# Side-chain preferences of a nanobody designed against a MarR family regulator

The nanobody covers a surface of strands and loops on its target, a MarR family transcriptional regulator from Pseudomonadota, where hydrophobic side chains lie beside polar ones and accessible backbone. All structures and changes in binding described here come from computation, not measurement.

Target sequence: MPPKHNPLKLNPLQMKTLVLFQELARHPESSSPLDSGDVFLSQLPHPHGNHFHVGHKVALSKDASGLTNQAVWTVLERKGLIKASFPVAVTLTAAGIAYDTGIADQILHGSDH

Starting nanobody: EVQLVESGGGVVQPGGSLRLSCAASGFIFSDNIMYWYRQAAGIERELIASILPSGRTLYVDSVKGRFTISRDNSENTMYLQMNSLRAEDTGLYYCATFLRRRGYVRQVWGQGTLVTVSS

Predicted starting complex, target first:
Amino acid sequence: MPPKHNPLKLNPLQMKTLVLFQELARHPESSSPLDSGDVFLSQLPHPHGNHFHVGHKVALSKDASGLTNQAVWTVLERKGLIKASFPVAVTLTAAGIAYDTGIADQILHGSDH
Amino acid sequence: EVQLVESGGGVVQPGGSLRLSCAASGFIFSDNIMYWYRQAAGIERELIASILPSGRTLYVDSVKGRFTISRDNSENTMYLQMNSLRAEDTGLYYCATFLRRRGYVRQVWGQGTLVTVSS
């Protein structure tokens, strides 16, 4: 059976932010996999234009406002999806890595290159 | 062999200052992001600051404005200047880095230096 989308009922900005963390975690130049299976991210994007790269994907800058929103990080941490060191770094837990937002394809777009 | 060695911890009164050092060896220091963590008794180790190879720095809110991370790439040494110290800053302070190897990332820690802020 397909998994249930968004079972912790994250709001749209929380889901968008987690999607960006999840894609960064898949990119070896921006992530540090830990022995626990968690993934440490310390080089978070700072979008300046309308679009930015997340690994081999492209995201709209309007979807990235959660990267600088401490309340978003607090909720994601409270729900066990990340360990937050706002704004320095984030660690995705196993639950955060595996979480199905249901919206990844709406946020992450293919790159021309 | 890769090593990180912290020094400069001690006992200080609230409002006081300490400067910690982290001497690094066994890797290309200037290529790597360096981190300070701290750990109070009974609490998980927490990241408090980072410094990129470029010298760009980031701080968590609890230390921002009071602590300054810096690096001297010619001496393979990172520093943490801690000002306006508070009782909640008491703990073991660790320097750390992540070293990329073929196919994996290795986290490297020092053994820590104790900072005690007491009135």

In the starting model, binder Tyr35, Leu47 and Phe98 gather around target Phe40, while binder Ile33 meets target Gln43 and binder Leu58 rests on target Val88. From CDR3, Arg100 hydrogen-bonds to the backbone of target Pro28 and Ser31, and Val105 lies against target Ser32 and Pro33. Each round mutates the current lead, the best design so far. Residues belong to the binder unless marked as the target's.

Round 1. Carrying arginine in place of Asp31, the binder is predicted to attach far more firmly. Neither residue keeps a steady contact with the target from this CDR1 position, so the contacts do not explain the gain, although the charge reversal may act at a distance. The variant becomes the current lead.

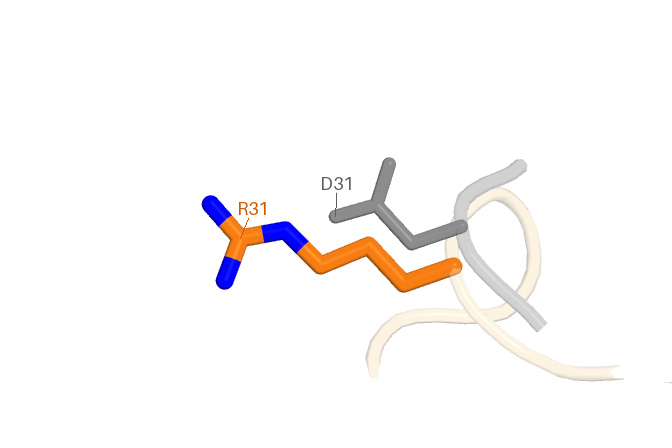
Arginine (orange) in place of Asp31 (gray), with no target residue, blue in other close-ups, near enough to draw. Only one of the repeated predictions is pictured each time, with dashes for its possible hydrogen bonds; the description keeps to bonds found in a majority of the models.

Round 2. Against the current lead, the variant with valine in place of Leu58 and aspartate in place of Gly103 is predicted to be the weaker binder. In CDR2, Val58 keeps leucine's contact with target Val88 and adds target Pro87. In CDR3, Asp103 grazes target Pro33, where glycine had no steady partner. The effects cannot be separated, and neither mutation is kept.

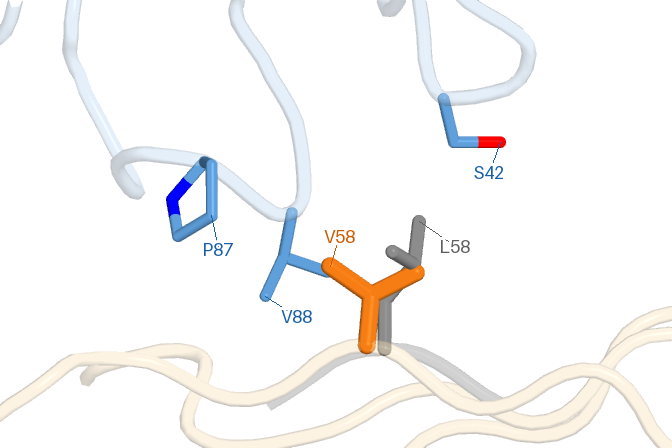
Valine in place of Leu58, with target Ser42, Pro87 and Val88.

Round 3. The variant with isoleucine in place of Phe29 and lysine in place of Tyr104 is one to keep, as it is modelled to bind better. Position 29 in CDR1 stays off the target, and position 104 in CDR3 gives up faint contacts with target Pro33 and Asp35. Framework Val60 now settles against target Ser85, which may help, but neither mutation can be credited alone.

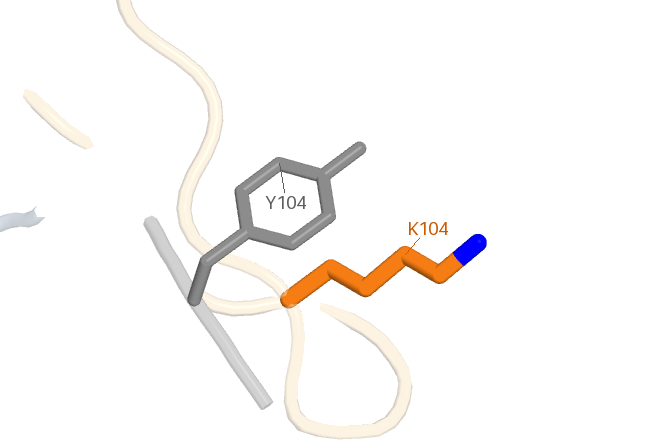
Lysine in place of Tyr104, with the old binder laid onto the new pose and no target residue near enough to draw.

Round 4. Consider glutamate in place of Gln107, which is expected to worsen binding. This CDR3 glutamine only brushes target Leu34. Glutamate hydrogen-bonds to the backbone of target Asp35 but brings a negative charge close to that residue's own. Repulsion probably outweighs the new bond, and glutamine stays.

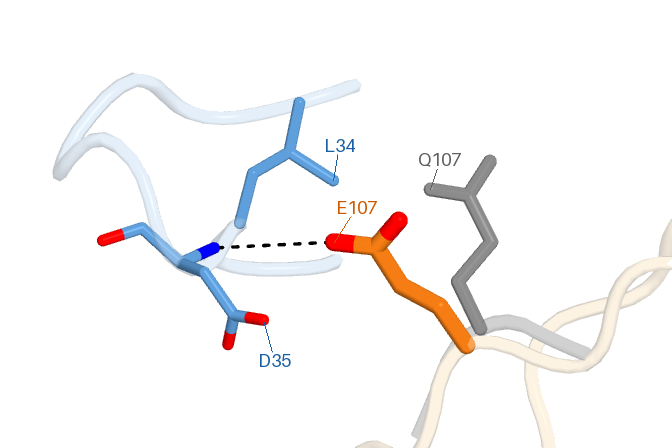
Glutamate in place of Gln107, with target Leu34 and Asp35.

Round 5. Isoleucine in place of Leu58 is computed to be unfavorable for binding. It retains the contact with target Val88 and reaches target Pro87, but Val60 parts from target Ser85. Branching nearer the backbone may shift how this face of the binder sits. The current lead is unchanged.

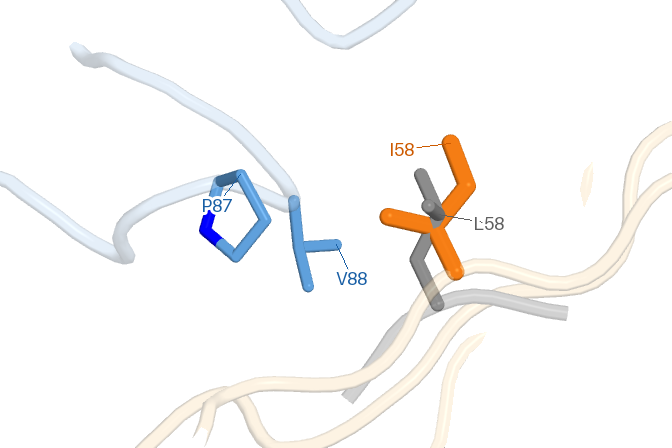
Isoleucine in place of Leu58, with target Pro87 and Val88.

Round 6. Alanine in place of Leu52 improves predicted affinity. Leucine has no steady target contact at this CDR2 position, whereas alanine packs against target Gln43. Ser50 and the backbone of Arg56 now hydrogen-bond to that glutamine, and Arg56 leaves target His46 to bond with the backbone of target Leu44. The smaller side chain seems to let CDR2 seat more closely, and it is carried forward.

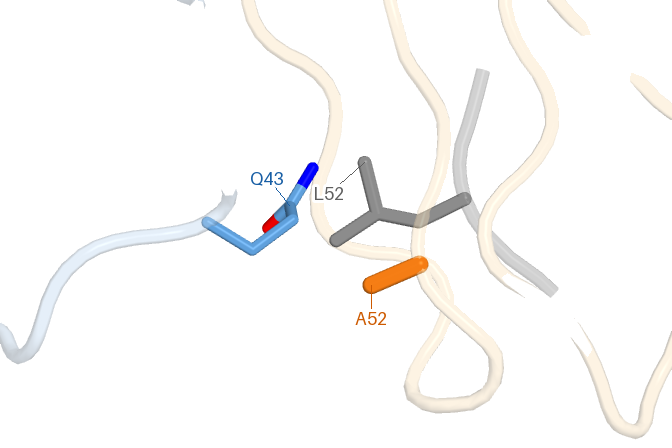
Alanine in place of Leu52, with target Gln43.

Round 7. With isoleucine in place of Tyr59, the binder is expected to hold the target far less firmly. The CDR2 tyrosine only skims target Phe86, Pro87 and Val88, yet the variant cannot be placed reliably on the target. Such light contacts do not explain the loss; the ring may instead support the binder's own structure. Tyrosine is retained.

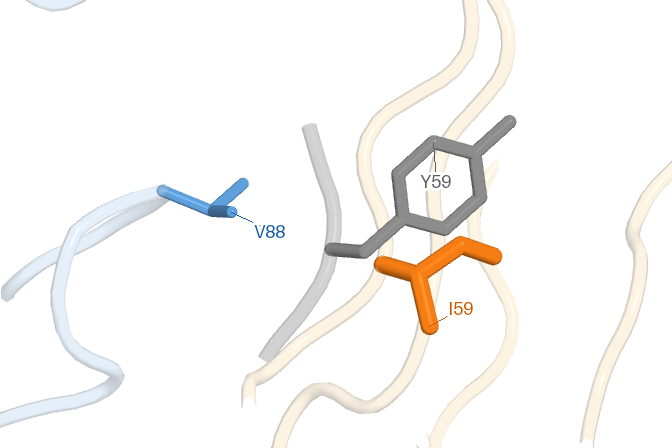
Isoleucine in place of Tyr59, with target Val88.

Round 8. Compared with the current lead, the variant with isoleucine in place of Ser50 is modelled as much the weaker binder. This CDR2 position trades its hydrogen bond to target Gln43 for packing against target Val88. Ala52 loses its contact with the glutamine, and Arg56 its bonds to target Gln43 and Leu44. The added bulk apparently disturbs the whole arrangement, so serine stays.

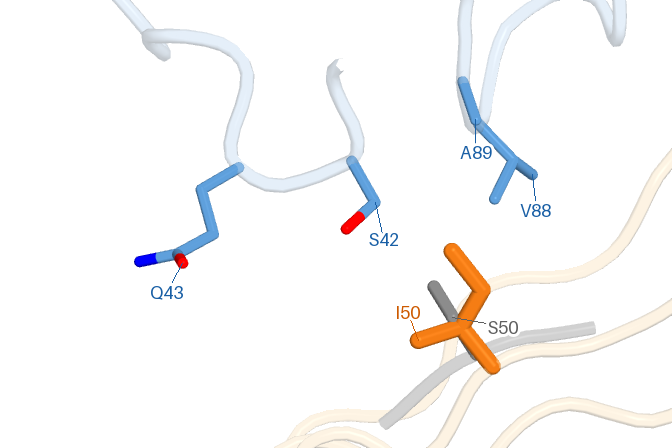
Isoleucine in place of Ser50, with target Ser42, Gln43, Val88 and Ala89.

Round 9. The variant with leucine in place of Ser50 and isoleucine in place of Phe98 is one to drop, with far worse predicted binding. It removes both the hydroxyl that bonds to target Gln43 and the CDR3 ring that lies against target Ser32, Leu34 and Phe40. No dependable model of the complex results, and either mutation or both could be responsible.

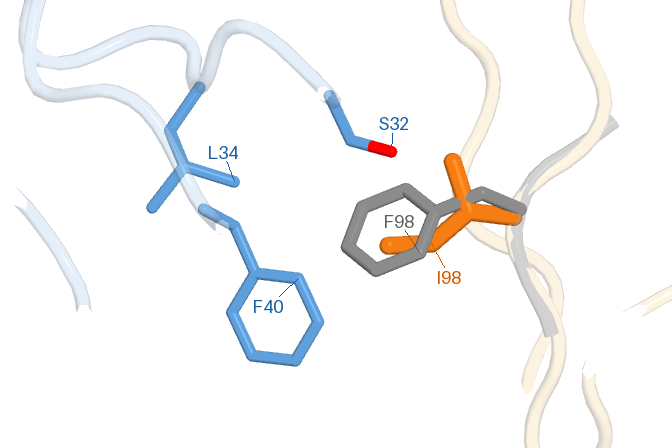
Isoleucine in place of Phe98, laid onto the earlier design's pose, with target Ser32, Leu34 and Phe40.

Round 10. Consider glycine in place of Tyr35, which is predicted to worsen binding greatly. The CDR1 tyrosine presses against target Phe40 and Ser42 and hydrogen-bonds to the latter, suiting a patch that is part aromatic and part polar. Glycine offers neither ring nor hydroxyl, which probably explains why the variant finds no convincing position. It is set aside.

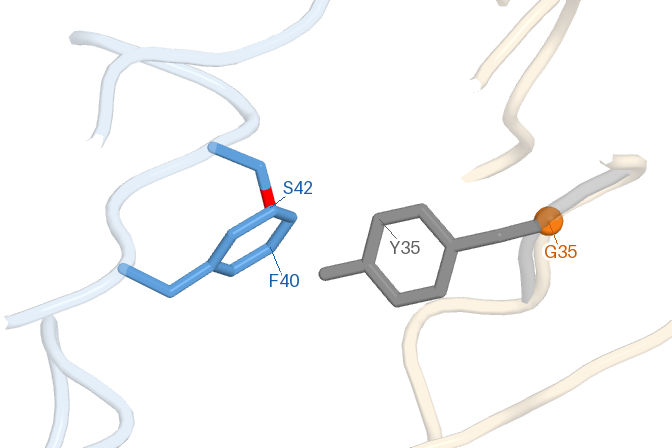
Glycine in place of Tyr35, laid onto the earlier design's pose, with target Phe40 and Ser42.

Round 11. Leucine in place of Arg56 is unfavorable for modelled binding. The CDR2 arginine bonds through its backbone to target Gln43, and also to the backbone of target Leu44. Leucine merely grazes the glutamine, and Leu58 loses its own contact there. A nonpolar side chain seems poorly matched to this loop's polar groups, and arginine remains.

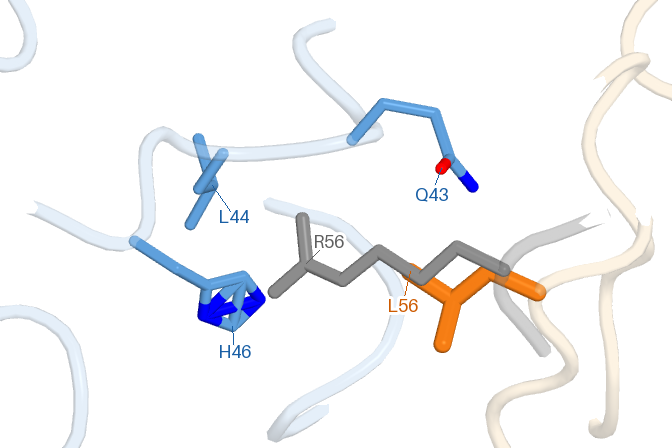
Leucine in place of Arg56, with target Gln43, Leu44 and His46.

Round 12. Glycine in place of Leu58 sharply weakens predicted affinity. Leucine spans target Gln43 and Val88, while glycine scarcely reaches the valine. Leu47 also comes away from target Phe40, and Ser50 and Ala52 from target Gln43, suggesting that leucine helps position its neighbors. The mutation is discarded.

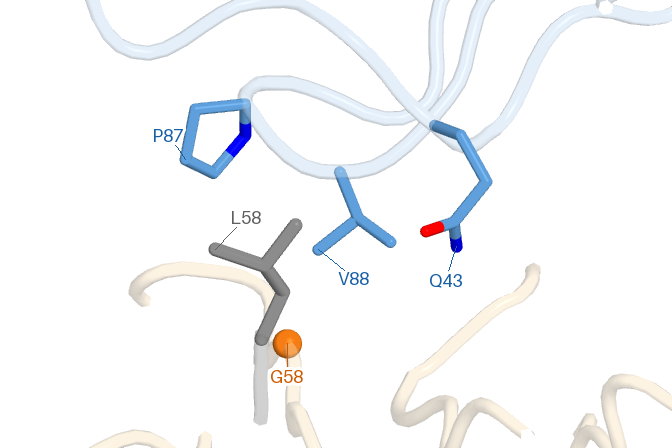
Glycine in place of Leu58, with target Gln43, Pro87 and Val88.

Round 13. Carrying tyrosine in place of Ala52 and histidine in place of Phe98, the binder is predicted to attach less firmly. Tyr52 bonds to the backbone of target Ser42 instead of packing against target Gln43, and the bonds from Ser50 and Arg56 disappear. His98 keeps target Ser32 and Phe40, hydrogen-bonding to the serine, but leaves target Leu34 to Gln107. The new contacts apparently fail to repay the losses, and the pair, whose effects are inseparable here, is dropped.

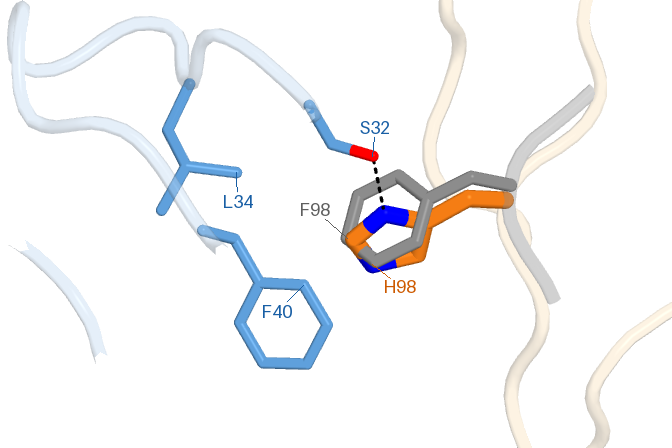
Histidine in place of Phe98, with target Ser32, Leu34 and Phe40.

Round 14. Beside the current lead, the variant with tryptophan in place of Tyr59 is expected to bind about equally well. Both rings lightly touch target Phe86, Pro87 and Val88. Taken with round 7, this suggests that the position needs an aromatic ring more than tyrosine specifically. The current lead keeps tyrosine.

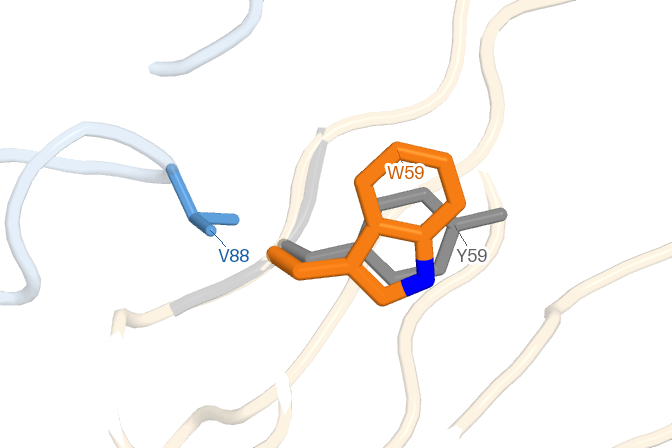
Tryptophan in place of Tyr59, with target Val88.

Round 15. The variant with leucine in place of Ile33 is one to discard, as it is computed to bind far worse. Both isomers pack against target Gln43 from CDR1, but with leucine, Ser50 and Arg56 lose their bonds to that glutamine, and Arg56 its bond to target Leu44. Isoleucine's exact shape may hold the glutamine where CDR2 can meet it.

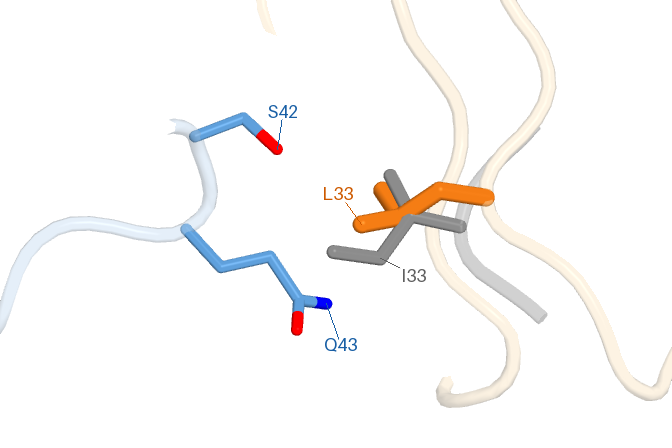
Leucine in place of Ile33, with target Ser42 and Gln43.

Round 16. Consider asparagine in place of Ile33 with glutamate in place of Leu58, a pair expected to worsen binding. Asn33 only brushes target Ser42 and Gln43. Glu58 keeps target Val88 and bonds to target His46 but leaves the glutamine. Arg56 exchanges its backbone bond to target Gln43 for other contacts with target Gln43 and His46, while Arg100 releases target Ser31. The new polar contacts may compensate only partly, and neither mutation is kept.

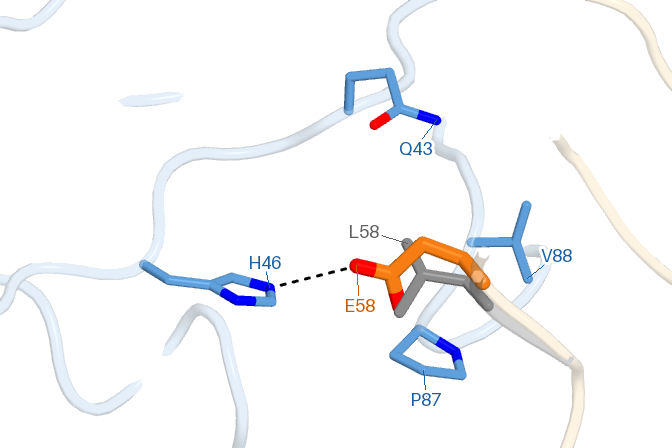
Glutamate in place of Leu58, with target Gln43, His46, Pro87 and Val88.

Round 17. Tyrosine in place of Ile33 is predicted to be unfavorable for binding. The ring still lies against target Gln43, but Ser50, Ala52 and the Arg56 backbone lose their hold on it. As with leucine, touching the glutamine seems insufficient if the surrounding contacts suffer. Isoleucine stays.

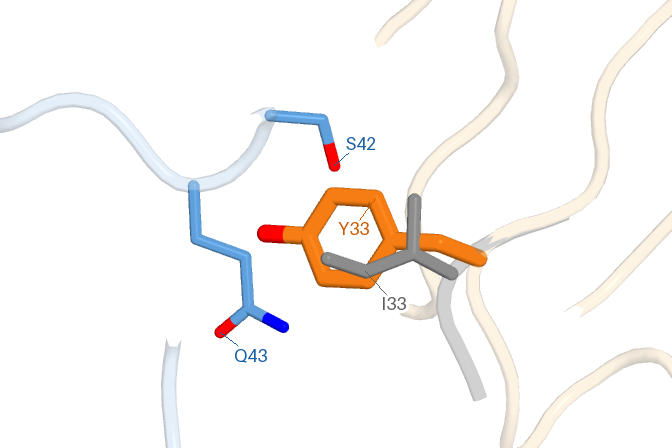
Tyrosine in place of Ile33, with target Ser42 and Gln43.

Round 18. Histidine in place of Ser50 greatly weakens predicted affinity. Serine hydrogen-bonds to target Gln43, whereas the histidine variant yields no trustworthy bound structure. Since histidine can also form hydrogen bonds, size is the likelier problem, consistent with the isoleucine and leucine variants here. Serine is retained.

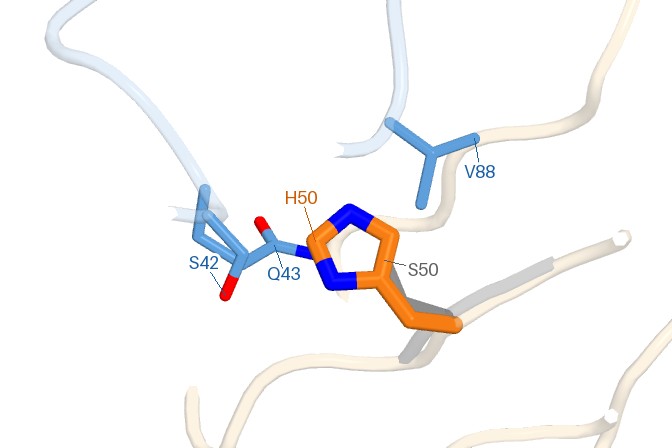
Histidine in place of Ser50, laid onto the earlier design's pose, with target Ser42, Gln43 and Val88.

The best design overall is that of round 6, which carries Ile29, Arg31, Ala52 and Lys104 and is predicted to bind far better than the starting nanobody.

Final sequence: EVQLVESGGGVVQPGGSLRLSCAASGFIISRNIMYWYRQAAGIERELIASIAPSGRTLYVDSVKGRFTISRDNSENTMYLQMNSLRAEDTGLYYCATFLRRRGKVRQVWGQGTLVTVSS

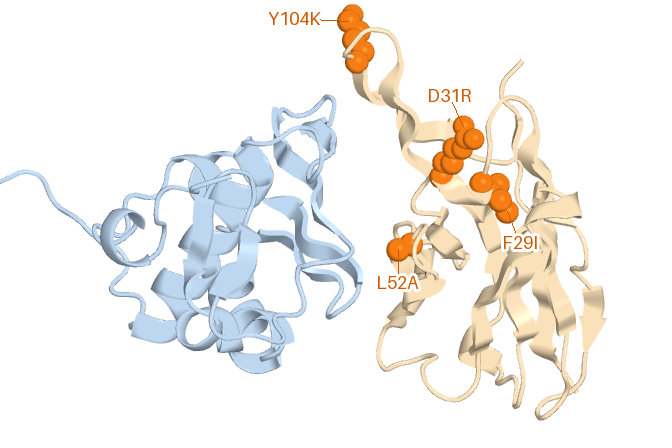
The whole final complex, with the target pale blue, the binder pale orange and side chains that differ from the start as orange spheres.

The predictions favor a binder that covers the target's hydrophobic strand residues with rings and leucines: Tyr35 on target Phe40 and Ser42, Phe98 across target Ser32, Leu34 and Phe40, and Leu47 and Leu58 on target Val88. They also favor a close fit around target Gln43, with a branched Ile33, a small polar Ser50, a small Ala52 and a hydrogen-bonding Arg56. Position 59 appears to need an aromatic ring, and position 31 prefers arginine to aspartate despite lacking steady contact. Phe98 is mutated only in pairs, and Leu47, Val60, Arg100 and Val105 not at all, so their roles rest mainly on modelled contacts.

The models argue against bulk at positions 50 and 52, glycine at 35 or 58, negative charge beside target Asp35, and even exchanging leucine and isoleucine at 33 or 58. On this surface, they favor preserving the hydrogen bonds around target Gln43 over gaining a new contact at their expense.